# Nanobody substitutions against phosphoribosyl-ATP pyrophosphatase

The target is phosphoribosyl-ATP pyrophosphatase from Myxococcia, an enzyme of histidine biosynthesis. The site is mostly helical, with a short stretch of loop, and presents both hydrophobic and charged side chains.

Target sequence: MNRNMEILDRLYEIITARRDERPSGSYVVSLLDGGWDEMAAKVREEAEEVAQAARDEGDDALAHEVADLLFHVWVMMVSRGVPPSAVFAKLEERFGVGGLEEKASRTGEPSQARGQSRSD

Starting nanobody: EVQLLESGGGEVQPGGSLRLSCAASGFTLVLSAMSWYRQAPGKQREWVSTITIDGSTNYAESVKGRFTISRDNAKNTLYLQMSSLRAEDTAVYYCAKLRMTSWFGTDVGGPSYWGQGTLVTVKP

All structures and binding outcomes here are computed predictions, with none measured. Numbering is sequential along each chain and follows no antibody scheme. Every substitution is in the binder, and each variant is built from and compared with the running best.

## Trial 1: W103F+F104W

In CDR3, W103 rests against target L11, A67 and F71 and hydrogen-bonds to target D68, while F104 sits among target L11, I14, I15, R18, V28 and F71. Exchanging the two rings is expected to hurt, and the starting design stays. The variant has no reliable modelled pose. Each ring may need its own niche, though the two effects cannot be separated.

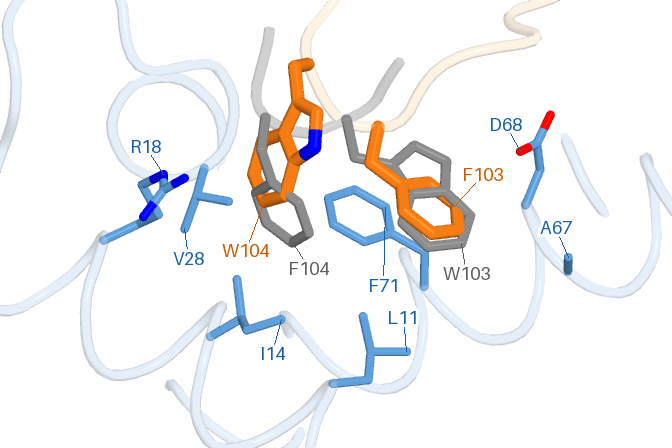
W103F+F104W near target L11, I14, D68 and F71, with old side chains gray, new ones orange and target residues blue. Throughout, dashed lines are the polar contacts of just the one model drawn; the text goes by what most predictions agree on, which may be fewer bonds.

## Trial 2: T28L

T28 in CDR1 only grazes target E38 and E45. Leucine is superior by the score and enters the running best. It lies against target E38 and A41, probably because its longer nonpolar side chain can reach the alanine methyl and the carbon stem of the glutamate.

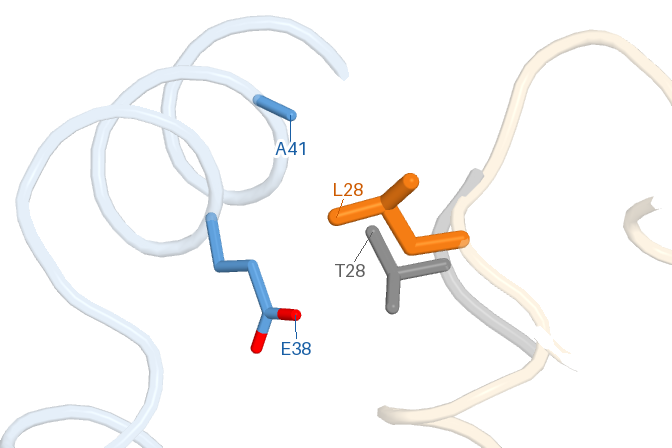
T28L beside target E38 and A41.

## Trial 3: T101V+Y113R

In CDR3, T101 has no lasting contact with the target, and Y113 brushes target E49 and Q52. The pair is expected to help, and both are carried forward. V101 just reaches target H64, while R113 forms a salt bridge with target E49 and a hydrogen bond with target Q52. These suggest a better polar match, but neither substitution is tested alone.

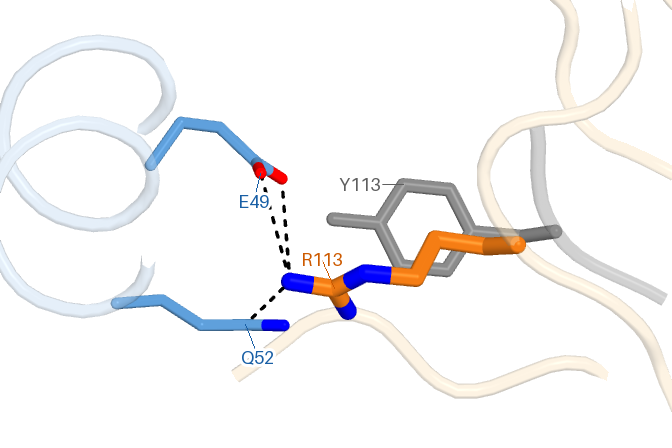
Y113R with target E49 and Q52.

## Trial 4: R99N

R99 in CDR3 lies against target H64 and forms a salt bridge with target E65. Asparagine is far inferior by the score. It holds no steady contact, and two other hydrogen bonds disappear, from the M100 backbone to target H64 and from R113 to target Q52. Arginine's reach and charge may help seat the whole loop.

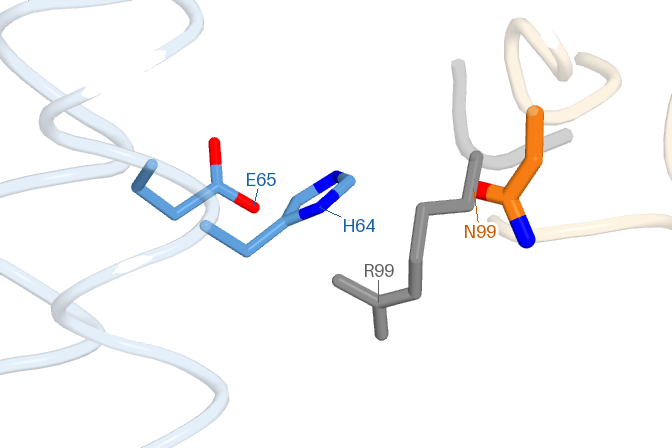
R99N near target H64 and E65.

## Trial 5: L31V+R113S

Binder L31 in CDR1 touches target Y27 and target L31, and R113 bonds with target E49 and Q52. Shortening both is expected to hurt greatly. The binder can no longer be placed with confidence. Lost hydrophobic reach, lost charge pairing or both could be responsible.

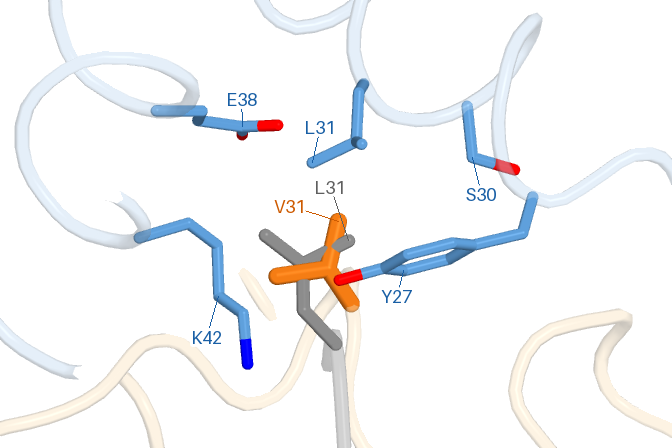
L31V among target Y27, S30, L31, E38 and K42.

## Trial 6: M100F+W103F

M100 in CDR3 leans on target Y27 and makes a backbone hydrogen bond to target H64. W103 meets target L11, A67, D68 and F71. By the score, the double phenylalanine variant is far inferior. No dependable pose emerges. Phenylalanine lacks both methionine's flexibility and tryptophan's hydrogen-bond donor, and either could matter.

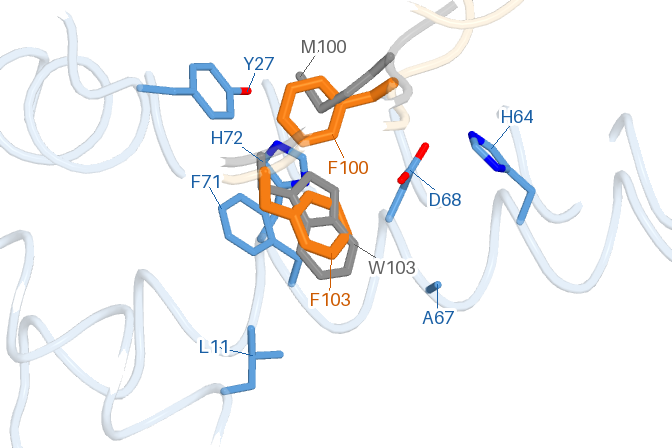
M100F+W103F with target Y27, H64, D68 and F71.

## Trial 7: M100H

Histidine replaces M100, which contacts target Y27 and H64. This is expected to hurt substantially. H100 still touches target Y27, but the backbone hydrogen bond is gone, and binder L31 trades target Y27 for target E38. A stiff, polar ring may shift the loops where a flexible chain fits easily.

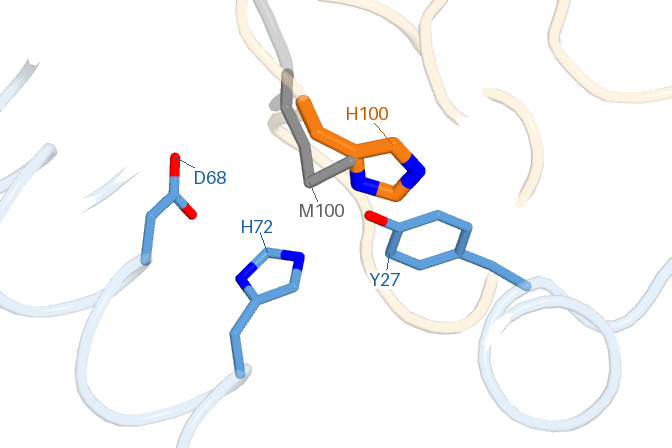
M100H near target Y27, D68 and H72.

## Trial 8: F27Y

Binder F27 in CDR1 rests on target E45, and tyrosine adds a hydroxyl to its ring. The variant is far inferior by the score. The new ring meets the same glutamate, so the contacts do not explain the drop. One possibility is that the hydroxyl is partly buried without a partner.

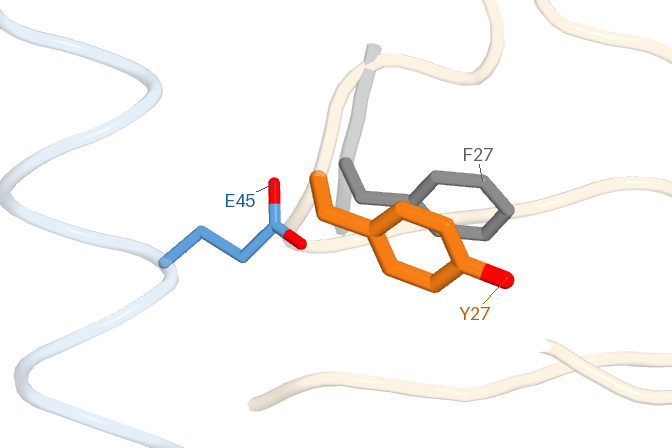
F27Y against target E45.

## Trial 9: W103I

W103 combines packing against target L11, A67 and F71 with a hydrogen bond to target D68. Isoleucine here is expected to hurt severely. The modelled placement becomes uncertain. This substitution isolates position 103 and suggests that a small, branched hydrophobic group cannot stand in for the broad indole and its NH.

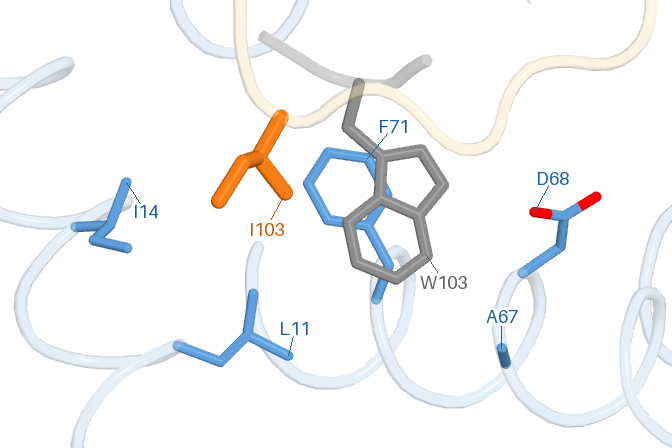
W103I among target L11, I14, A67, D68 and F71.

## Trial 10: M100W

M100, in contact with target Y27 and H64, becomes tryptophan. The result is far inferior by the score, and it yields no trustworthy pose. Every ring tried here accompanies a large loss, with histidine and tryptophan tested alone, so the space seems to suit a slender, flexible side chain.

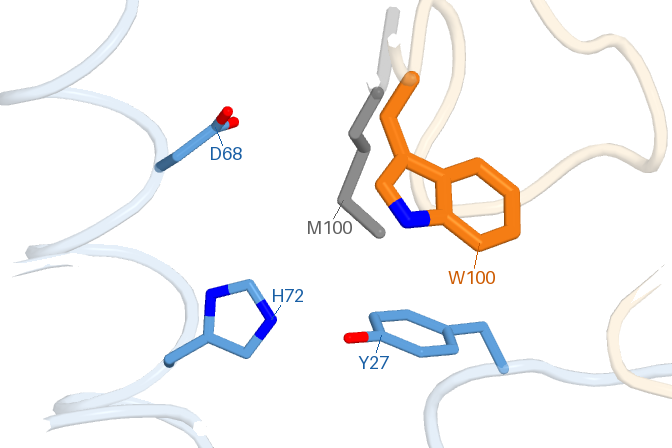
M100W beside target Y27, D68 and H72.

## Trial 11: W103M+R113S

W103 engages target L11, A67, D68 and F71, while R113 pairs with target E49 and Q52. Together the substitutions are expected to hurt badly. The binding arrangement is unresolved. Removing an aromatic surface, its hydrogen-bond donor and a positive charge plausibly weakens two parts of the predicted interface, in unknown proportions.

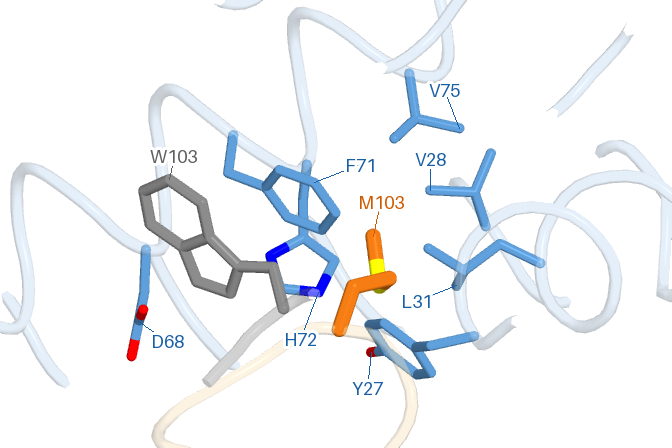
W103M laid onto the earlier design's pose, near target Y27, D68, F71 and H72.

## Trial 12: L28R

Binder L28 lies against target E38 and A41. Arginine is inferior by the score, so leucine stays. R28 makes a salt bridge with target E38, which binder L31 now also touches, but the packing on target A41 is lost. Nonpolar fit appears to be worth more here than an added charge pair.

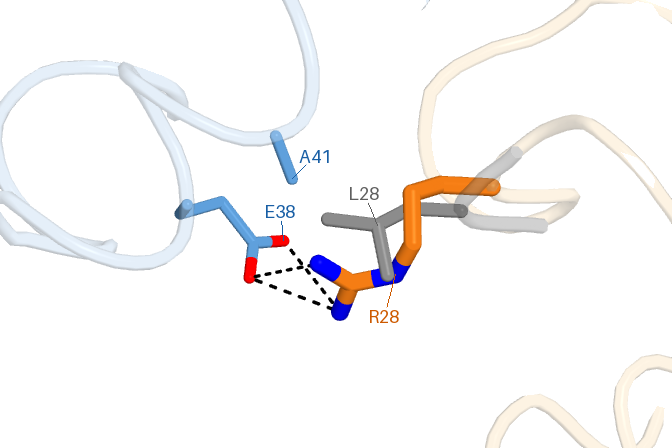
L28R with target E38 and A41.

## Trial 13: L28I+W103F

L28 covers target E38 and A41, and W103 contacts target L11, A67, D68 and F71. This combination is expected to hurt considerably. No pose is reliable enough to interpret. All three variants containing W103F lose ground, which fits a need for the indole, but each carries a second change. Here isoleucine's branch near the backbone could also contribute.

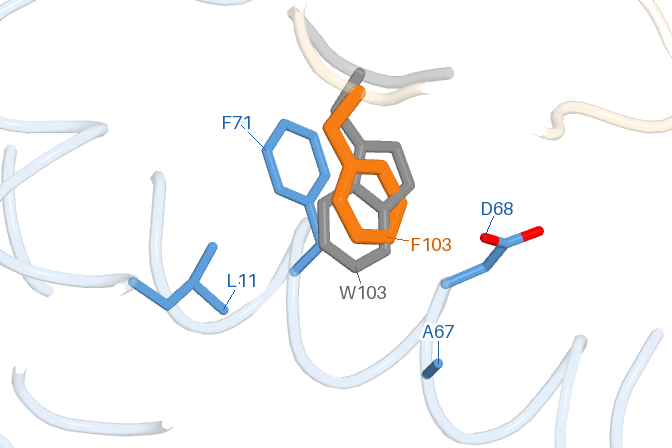
W103F near target L11, A67, D68 and F71.

## Trial 14: K97R

K97 in CDR3 forms a salt bridge with target E45, close to the like charge of target K42. Arginine is far inferior by the score. Both relationships persist, and binder L31 gains target S30. However, R99 loses target H64 and E65, and M100 loses its backbone hydrogen bond. The bulkier charged group may displace the adjoining stretch of CDR3.

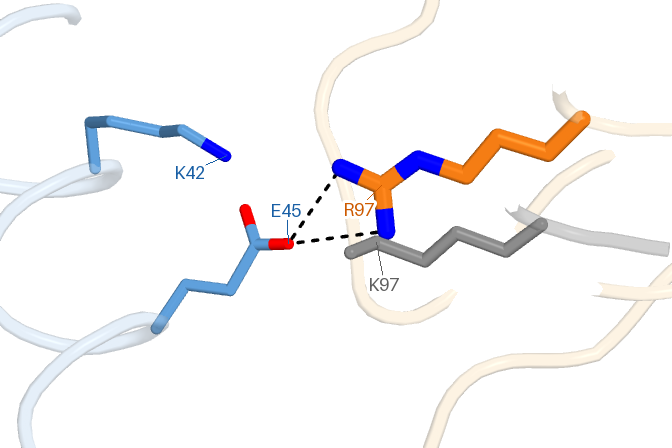
K97R beside target K42 and E45.

## Trial 15: F104L

F104 is surrounded by target L11, I14, I15, R18, V28 and F71. Changing it to leucine is expected to hurt greatly, and no convincing pose remains. Leucine is also hydrophobic, but it probably lacks the size and flat face needed to fill this largely nonpolar pocket.

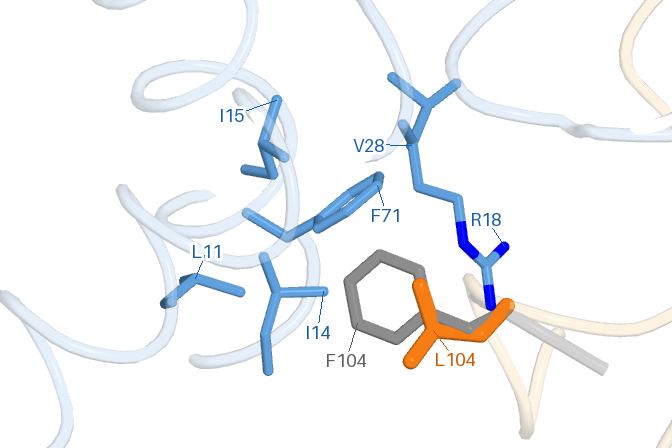
F104L among target L11, I14, I15, R18, V28 and F71.

## Trial 16: G26H+W103Y

G26 in CDR1 skims target E45, while W103 contacts target L11, A67, D68 and F71. By the score this pair is far inferior.

H26 still only skims target E45. Y103 hydrogen-bonds to the backbone of target A67 and D68 and to the D68 side chain, and rests against target D68 and F71, but no longer packs against target L11. R113 gains a salt bridge with target E57. The added polar bonds may not repay the lost hydrophobic packing, although replacing a flexible glycine could also be costly.

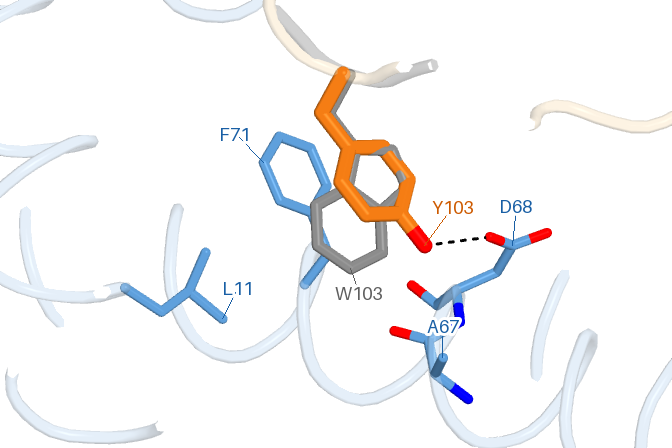
W103Y with target L11, A67, D68 and F71.

## Trial 17: R113K

R113 has a salt bridge to target E49 and a hydrogen bond to target Q52. Lysine is about equal by the score, and the running best keeps arginine. K113 makes both interactions, which suggests that either long, positive side chain serves here.

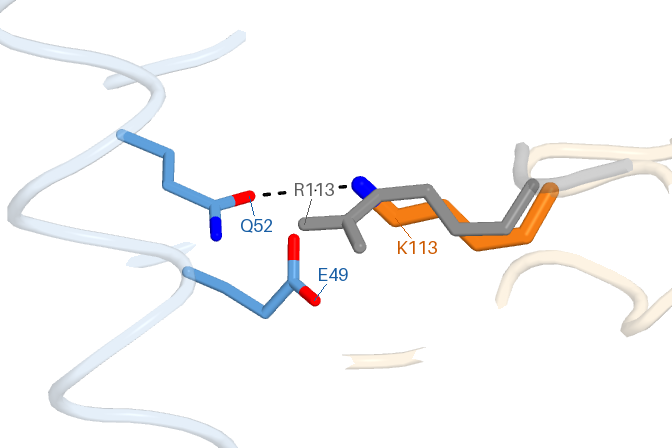
R113K near target E49 and Q52.

## Trial 18: I53H

I53 in CDR2 touches target Y27. Histidine is expected to help and joins the running best. It keeps that contact and adds a hydrogen bond to the backbone of target G25, in a loop. Binder L31 also gains target S30, and M100 gains target H72. A ring that can both pack and hydrogen-bond probably suits this junction of loop and helix.

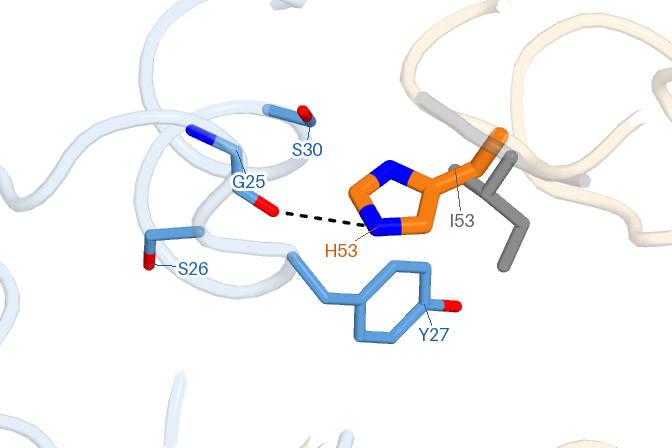
I53H beside target G25, S26, Y27 and S30.

## The resulting design

The overall best carries T28L+I53H+T101V+Y113R. It is far superior to the start by the score, and its interface is predicted with moderate confidence.

Final nanobody: EVQLLESGGGEVQPGGSLRLSCAASGFLLVLSAMSWYRQAPGKQREWVSTITHDGSTNYAESVKGRFTISRDNAKNTLYLQMSSLRAEDTAVYYCAKLRMVSWFGTDVGGPSRWGQGTLVTVKP

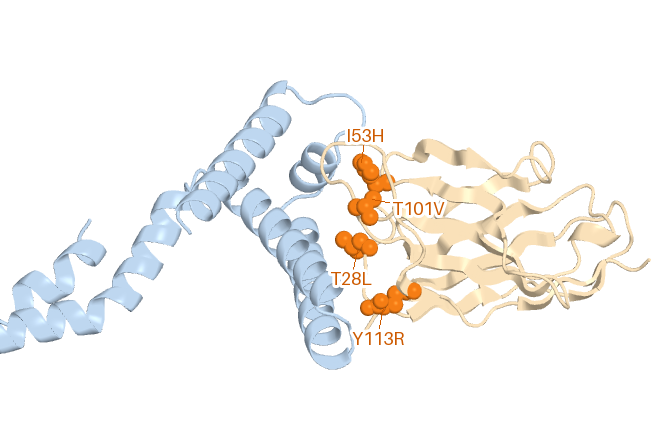
The whole final complex, with the target pale blue, the binder pale orange and side chains that differ from the start as orange spheres.

## What this target wants from a binder

The predictions favor two aromatic anchors in CDR3. Tryptophan at 103 covers target L11, A67 and F71 while bonding to target D68, and phenylalanine at 104 fills the neighbouring hydrophobic pocket. They are supported by a flexible methionine at 100, against target Y27 and H72, and by arginine at 99, against target H64.

Positive side chains are favored opposite target E45 and E49. Position 97 prefers lysine to arginine, whereas position 113 accepts either. In CDR1, the preferred residues are nonpolar even beside glutamates: phenylalanine at 27 on target E45, and leucine at 28 on target E38 and A41. In CDR2, histidine at 53 combines packing with a bond to the target backbone. Binder L31 and V101 belong to the best design, but their individual contributions are untested.

The predictions argue against shrinking or exchanging the aromatic anchors, placing a ring at 100, adding a hydroxyl at 27, or making 99 short and neutral. An extra salt bridge or hydrogen bond is no assurance of improvement when packing is lost with it. The favored substitutions add contacts while leaving the CDR3 anchors in place.